# Designing a minibinder for plastocyanin

The binder covers an exposed strand of plastocyanin, the hydrophobic side chains beside it and the neighbouring loops. All structures and binding effects here are predicted from modelled interfaces, not measured.

Target: MIAGADDGVASVMRFIEPKVVIHVGESVSFVNNGMGEPHTVTFGAEPANPFPPLGDPTNYTGGQLNSGILPPGVTFTVTFNKAGVYDYICALHDYFGMVGKVVVKD

Starting binder, 74 residues: PRRYRIEDARRLQVTDENGNIYMNGGSVKRIEVFEEDGRYYAEWFYYYSPVTKRIEISREVAEELIEEARRQNQ

The two are predicted to dock like this:
């Protein structure tokens, strides 16, 4: 059972995914708004080592993309150039951590 | 003005009015949501710093966060 999703309102409780809808050619910026913890923004297959960046965030069309380590206050921006639905996670905060979805429309 | 408190924000992500996604973590003590002059805001409070951060959010995001605050206050 997915809590929050069943009531027709996108819930920020637990891991209920934020859902961002953009158009091809547009970007999403991810901001680490903590004060002591690092994060990643990771799309596609999770890399064995999440520390190094992987892929090209300026032209994302699918596949693996990893921000690398994002310290507090750091922004990671991804430009999506292909329509689709792209799930992301924070690879450092395990399976209880951050998940979300970017929907890219034509 | 009334403020709604989210006391467990470690796993939440908050979207600002421009679509930026703000990731949280264990350093975040709470998030407060409020309306001021017809605009909605989320403000972060931290365990080991008096500094706060405030962003403007849409009404839709504010409503979601207020509902989360109500659930947590159970």
């Amino acid at each position: 059972m997915i809590a929050g999703a069943d009531d027709g309102v996108a819930s920020v409780m637990r891991f209920i995914e934020p859902k961002v809808v953009i158009h091809v050619g547009e970007s999403v910026s991810f901001v680490n708004n903590g004060m002591g913890e690092p994060h990643t923004v990771t799309f596609g297959a999770e890399p064995a080592n999440p520390f190094p960046p992987l892929g090209d965030p300026t032209n994302y069309t699918g596949g693996q993309l990893n921000s690398g380590i994002l310290p507090p206050g750091v922004t990671f921006t991804v430009t999506f150039n292909k329509a689709g639905v792209y799930d992301y996670i924070c690879a450092l905060h395990d399976y209880f951590g951050m998940v979300g979805k970017v929907v890219v429309k034509d | 003005p009334r403020r709604y408190r989210i006391e467990d924000a470690r796993r939440l992500q908050v979207t600002d009015e421009n679509g930026n996604i703000y990731m949280n973590g264990g350093s975040v003590k709470r998030i407060e949501v409020f309306e001021e002059d017809g605009r909605y805001y989320a403000e972060w409070f931290y365990y080991y710093s008096p500094v706060t951060k405030r962003i403007e959010i849409s009404r839709e995001v504010a409503e979601e966060l207020i509902e989360e605050a109500r659930r947590q206050n159970q």

Binder residues 21 to 23 pair backbone to backbone with the target's Ser29, Val31 and Asn33, while the following loop meets the target's Met35, Glu37 and His39. Each variant carries replacements in the binder and is compared with the parent, the best design so far.

## 1. Met23Pro and Glu68Tyr

Problem: Is their predicted effect on affinity positive, negative or null?

Solution: Strongly negative, with no reliable pose. The parent's Met23 hydrogen-bonds through its backbone to the target's Val31 and Asn33. Proline lacks the amide hydrogen that strand pairing needs, a likely cause, although helix residue Glu68 also changes, beside the target's Val12.

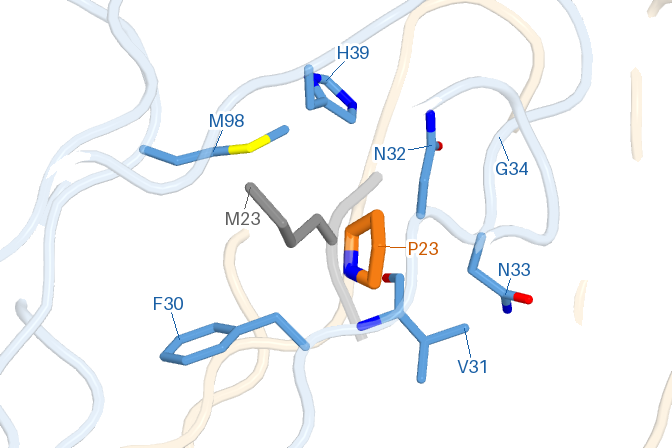
Met23Pro overlaid on the parent's pose near the target's Val31 and Asn33, with the old side chain gray, the new orange and target residues blue. Dashes in these pictures mark polar contacts in a single prediction; some don't hold up in repeat predictions, and the text doesn't count them.

## 2. Ile21Leu and Met23Lys

Problem: What do these replacements do to predicted affinity?

Solution: They reduce it sharply, and the model cannot place the binder confidently. Ile21 normally rests against the target's Val20, Val28 and Phe30, and Met23 against its His39, Val41 and Met98. Lysine probably brings an unwelcome charge into largely hydrophobic surroundings, while leucine alters the neighbouring fit.

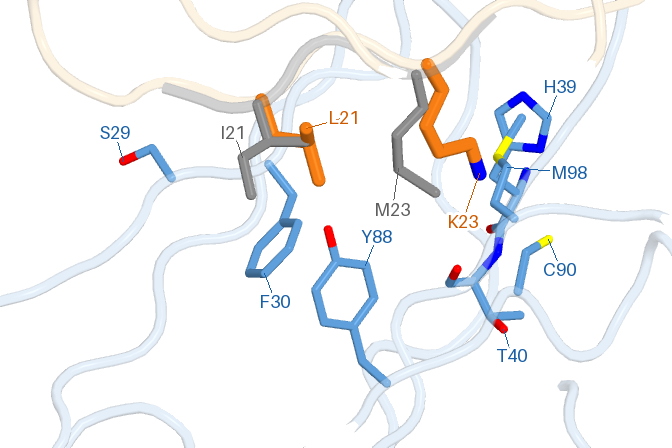
Met23Lys and Ile21Leu overlaid on the parent's pose near the target's Phe30, His39 and Met98.

## 3. Gly25Arg and Glu68Val

Problem: Do they tighten or loosen the modelled complex?

Solution: They loosen it greatly, leaving no dependable pose. The backbone of loop residue Gly25 bonds to the target's Glu37. Arginine might seem a natural partner for that acid, but the loop may need glycine's small size and flexibility. Val68 could contribute too.

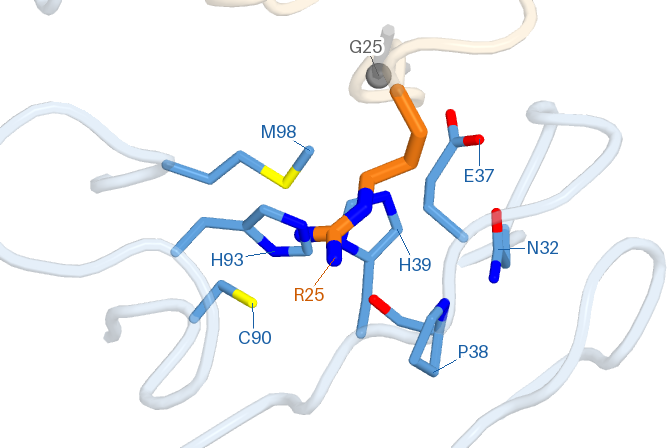
Gly25Arg overlaid on the parent's pose near the target's Glu37 and His39.

## 4. Tyr22Trp and Trp44Phe

Problem: Is this variant predicted to bind more tightly than the parent?

Solution: Yes, and it becomes the parent. Trp22 still covers the target's Val31 and Asn33, and Phe44 still touches Asn33. Enlarging one ring while shrinking the other may improve their joint fit. The binder's Met23 now reaches the target's Phe30, and Asn24 and Tyr46 bond to the Asn33 side chain. In exchange, Gly25 loses its bond to the target's Glu37, and Tyr46 leaves Gly34 and the Asn33 backbone.

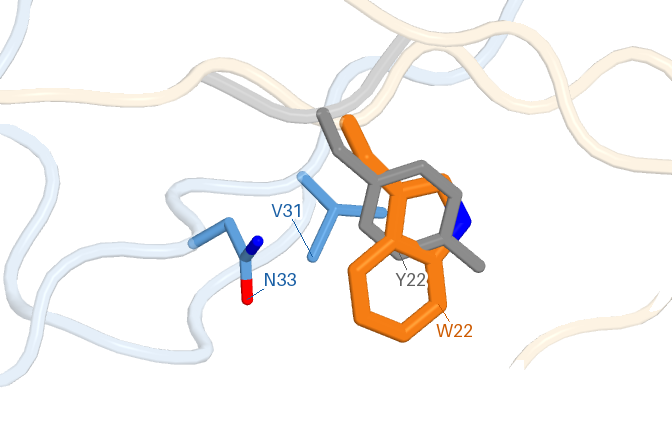
Tyr22Trp beside the target's Val31 and Asn33.

## 5. Arg11Trp and Met23Asn

Problem: Do they improve predicted binding?

Solution: No, it is far worse, and the pose is uncertain. Trp11 replaces a loop arginine that bonds to the backbone of the target's Phe96. Asn23 is short and polar, presumably a poor substitute for methionine against the target's Phe30, Val41 and Met98.

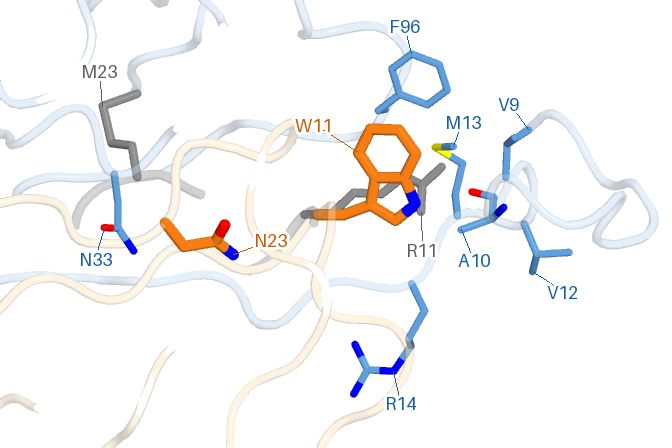
Met23Asn and Arg11Trp overlaid on the parent's pose near the target's Asn33 and Phe96.

## 6. Arg11Ala and Met23Ala

Problem: Is the computed effect on affinity positive, negative or null?

Solution: Very negative; no convincing pose emerges. Alanine can still pair as a strand, so the result suggests that side chains matter too: Met23 reaching the target's Met98, Arg11 lying against its Phe96, or both.

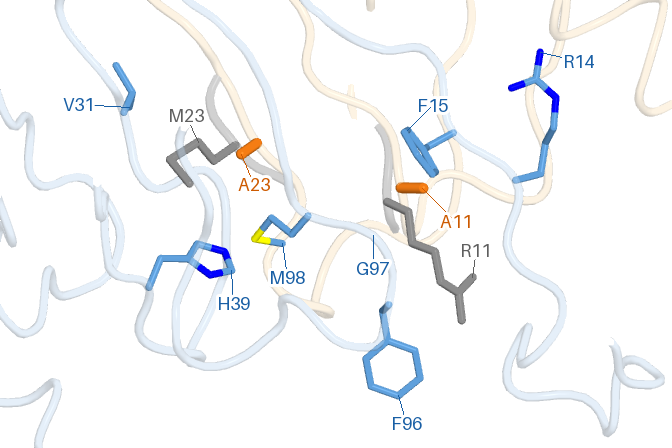
Met23Ala and Arg11Ala overlaid on the parent's pose near the target's Phe96 and Met98.

## 7. Gln13Asn and Ile21Leu

Problem: What happens to predicted affinity?

Solution: It falls steeply. Asn13 keeps glutamine's hydrogen bond to the target's Tyr88 but, apparently too short, loses the bond to the Val99 backbone and the packing against Pro18 and Tyr88. Leu21 preserves strand pairing yet no longer touches the target's Val28.

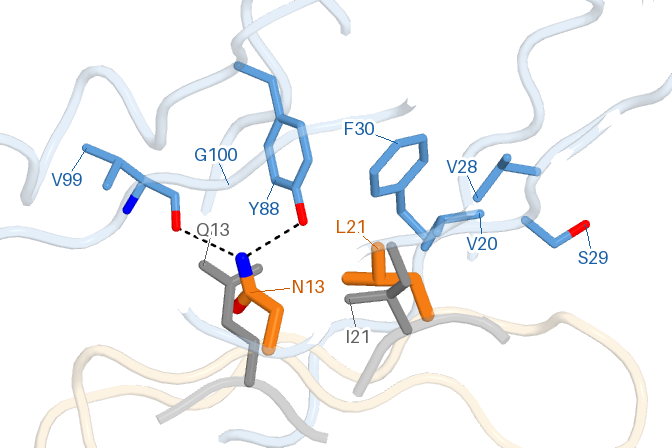
Ile21Leu and Gln13Asn near the target's Val28, Tyr88 and Val99.

## 8. Phe44Met and Lys53Glu

Problem: Does the modelled complex tighten or loosen?

Solution: It loosens markedly, with no trustworthy pose. The parent's Phe44 lies against the target's Asn33, which Lys53 only grazes. Losing a flat ring or reversing a nearby charge could each disturb this patch.

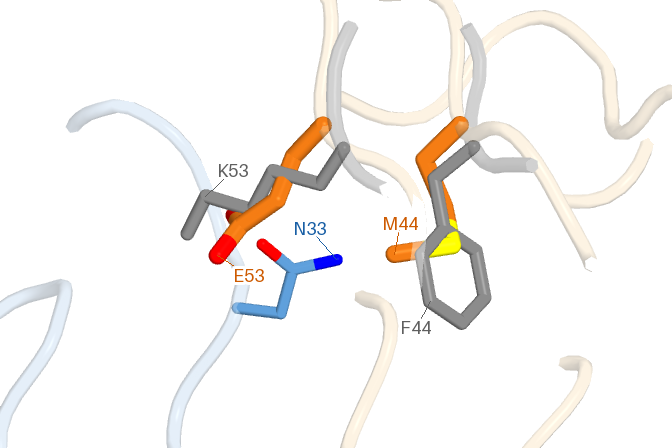
Lys53Glu and Phe44Met beside the target's Asn33.

## 9. Glu68Pro and Arg71Pro

Problem: Is binding predicted to be tighter than the parent's?

Solution: No, it is essentially unchanged, and the parent stays. The pose shifts, and neither proline keeps a steady contact. Losing Glu68's packing against the target's Ile16 may offset relief of the repulsion between Arg71 and the target's Arg14. Since proline disrupts helices, this stretch probably contributes little.

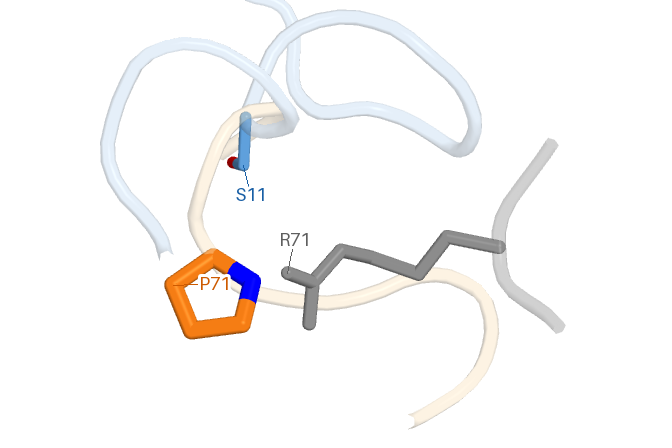
Arg71Pro near the target's Ser11, with the old binder overlaid on the new pose.

## 10. Arg11Glu and Met23Phe

Problem: Does this pair make the binder a better predicted fit?

Solution: No, it fares much worse and finds no clear pose. Phenylalanine is hydrophobic, but may be too rigid for methionine's space beside the target's Phe30 and Met98. Glu11 also cannot donate arginine's bond to the target's Phe96 backbone.

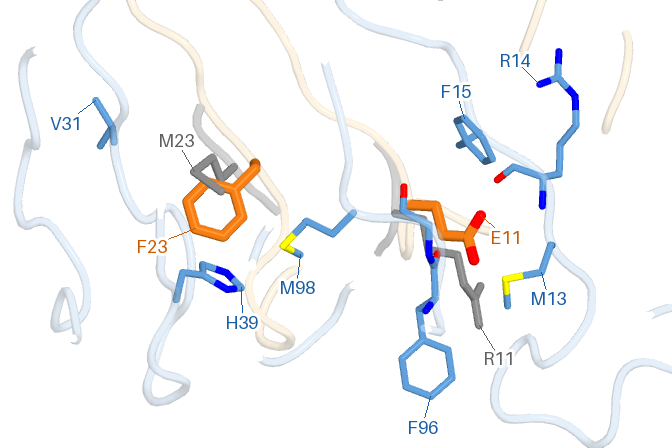
Met23Phe and Arg11Glu overlaid on the parent's pose near the target's Phe96 and Met98.

## 11. Leu12Met and Asn20Thr

Problem: Is the predicted effect positive, negative or null?

Solution: Strongly positive, and both replacements carry forward. Flexible Met12 reaches the target's Phe15 as well as Ile16, which leucine already touches. Thr20 settles against the target's Ser29 and Val31, which asparagine only brushes. Threonine's branched shape suits strands, so either replacement could explain the gain.

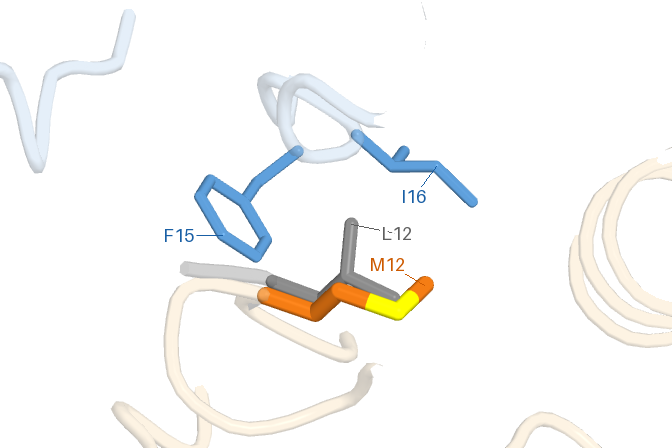
Leu12Met beside the target's Phe15 and Ile16.

## 12. Gly25Arg and Phe44Tyr

Problem: What do they do to computed affinity?

Solution: They lower it greatly, and the binder's placement is unreliable. Gly25 now only skims the target's Glu37 and His39, so any need for glycine probably concerns loop shape. Tyr44 also adds a hydroxyl near the target's Asn33.

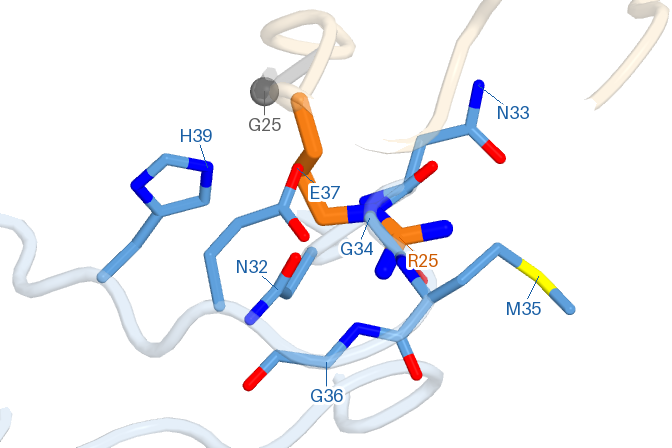
Gly25Arg overlaid on the parent's pose near the target's Glu37 and His39.

## 13. Arg11Glu and Phe44Leu

Problem: In the model, do they tighten or loosen the complex?

Solution: They loosen it considerably. Glu11 keeps arginine's contact with the target's Phe15 and adds Phe96. Leu44 still touches the target's Asn33, while the binder's Tyr46 switches its bond from that residue's side chain to its backbone. These contacts do not explain so large a drop.

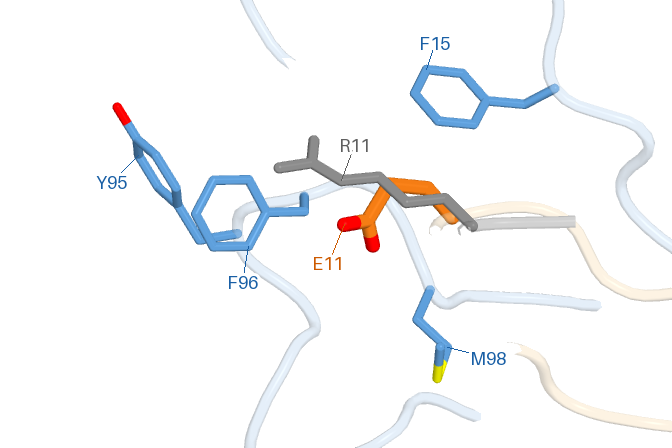
Arg11Glu near the target's Phe15 and Phe96.

## 14. Gln13Ile and Tyr46Met

Problem: Is this variant expected to bind more tightly?

Solution: No, far more weakly. Ile13 touches the target's Pro18 and Met98 but cannot make glutamine's bonds to Tyr88 and Val99. Met46 stays against the target's Met35 but loses tyrosine's bond to Asn33, and the binder's Phe44 also leaves Asn33. Hydrophobic contact apparently cannot replace these polar links.

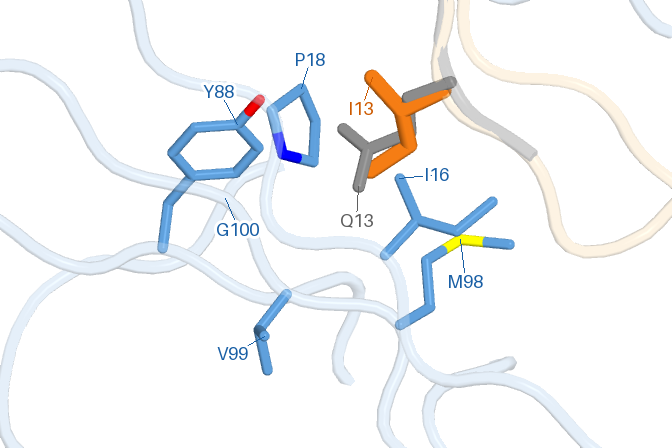
Gln13Ile near the target's Pro18, Tyr88 and Val99.

## 15. Asp8Gln and Gln13Glu

Problem: Does predicted binding go up?

Solution: No, it goes down. Glu13 retains the bond to the target's Tyr88 but loses Pro18 and the Val99 backbone, plausibly because a carboxylate cannot donate a hydrogen bond. Gln8 gives up a faint contact with the target's Phe15, and the binder's Met23 loses touch with Met98.

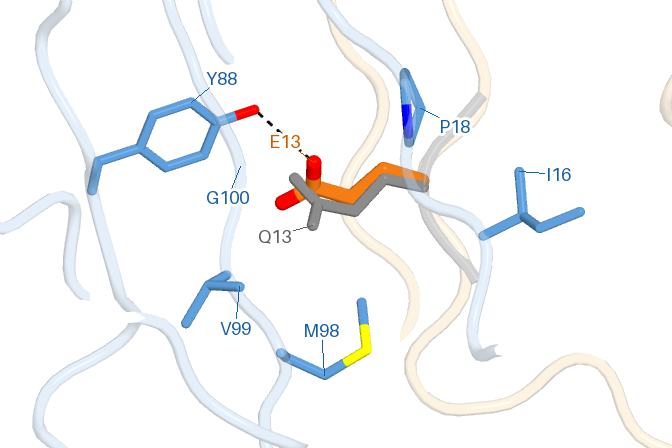
Gln13Glu near the target's Pro18, Tyr88 and Val99.

## 16. Ile21Met and Phe44Leu

Problem: Is the modelled effect on affinity positive, negative or null?

Solution: Heavily negative, without a credible pose. Like leucine, methionine lacks isoleucine's branch next to the backbone, which may suit both the strand and the space beside the target's Val28 and Phe30. Leu44 again removes the ring facing the target's Asn33.

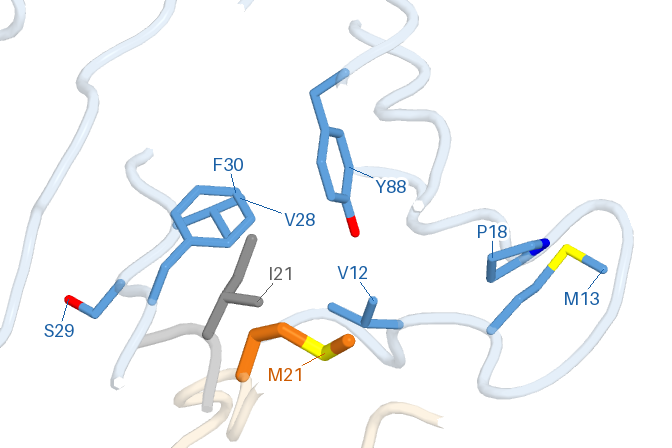
Ile21Met near the target's Val28 and Phe30.

## 17. Phe44Tyr and Leu65Tyr

Problem: How does predicted affinity respond?

Solution: It drops sharply. Tyr44 still meets the target's Asn33, whose backbone gains a bond from the binder's Tyr46, but Asn24 loses its backbone bond to the target's His39. Tyr65 lacks leucine's marginal contact with the target's Ile16. Crowding within the binder is possible, but the cause is unclear.

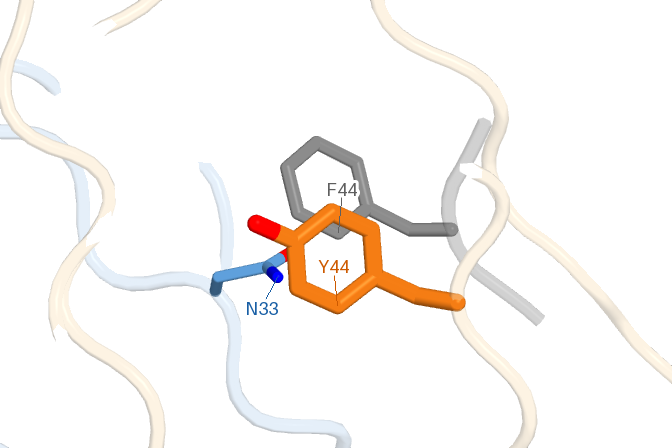
Phe44Tyr beside the target's Asn33.

## 18. Thr15Val and Glu17Ser

Problem: Do they tighten or loosen the computed complex?

Solution: They tighten it, and both are kept. Valine swaps threonine's hydroxyl for a methyl and nestles against the target's Pro18 and Val20, previously only grazed. This likely outweighs the lost packing of Tyr46 on the target's Asn33. Neither residue at binder position 17 makes a steady contact, though an indirect effect remains possible.

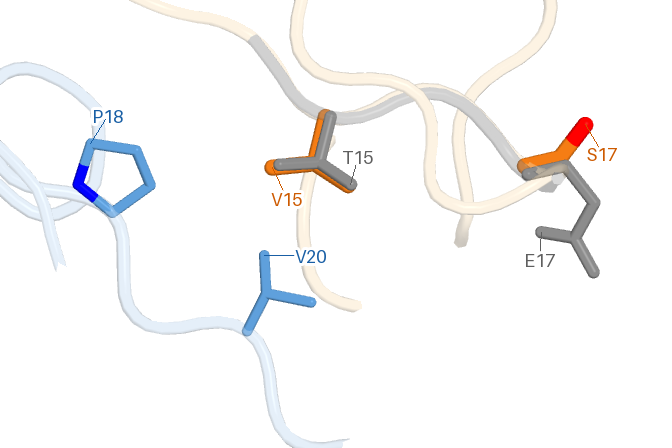
Thr15Val and Glu17Ser with the target's Pro18 and Val20.

## The resulting design

Variant 18 is the best overall, with a confidently modelled interface and far better predicted binding than the start. It carries Leu12Met, Thr15Val, Glu17Ser, Asn20Thr, Tyr22Trp and Trp44Phe.

Final binder: PRRYRIEDARRMQVVDSNGTIWMNGGSVKRIEVFEEDGRYYAEFFYYYSPVTKRIEISREVAEELIEEARRQNQ

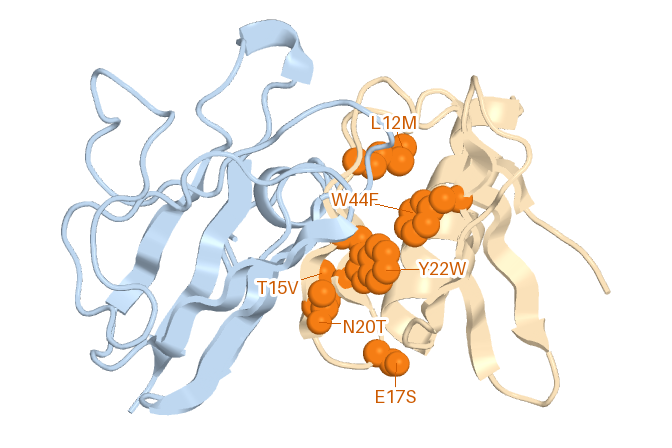
The final complex, with the target pale blue, the binder pale orange and side chains that differ from the start as orange spheres.

## What this target wants

Replacements always come in pairs, so individual preferences are inferences. The predictions favor a binder strand paired with the target's Ser29, Val31 and Asn33, with branched Ile21 and flexible Met23 filling the hydrophobic space around the target's Phe30. Binder Gln13 supplies the length and amide to link the target's Tyr88 and Val99 backbone.

Around this core, they favor nonpolar Met12 against the target's Phe15, Val15 against its Pro18 and Val20, and compact Thr20 against its Ser29 and Val31. The target's Asn33 suits aromatic cover from Trp22 and Phe44, with hydrogen bonds from Asn24, Tyr46 and Lys53. The binder's Gly26 and Ser27 hold the target's Glu37.

The predictions argue against replacing Gln13, Ile21, Met23 or Phe44, even with similar residues, and against arginine in place of Gly25.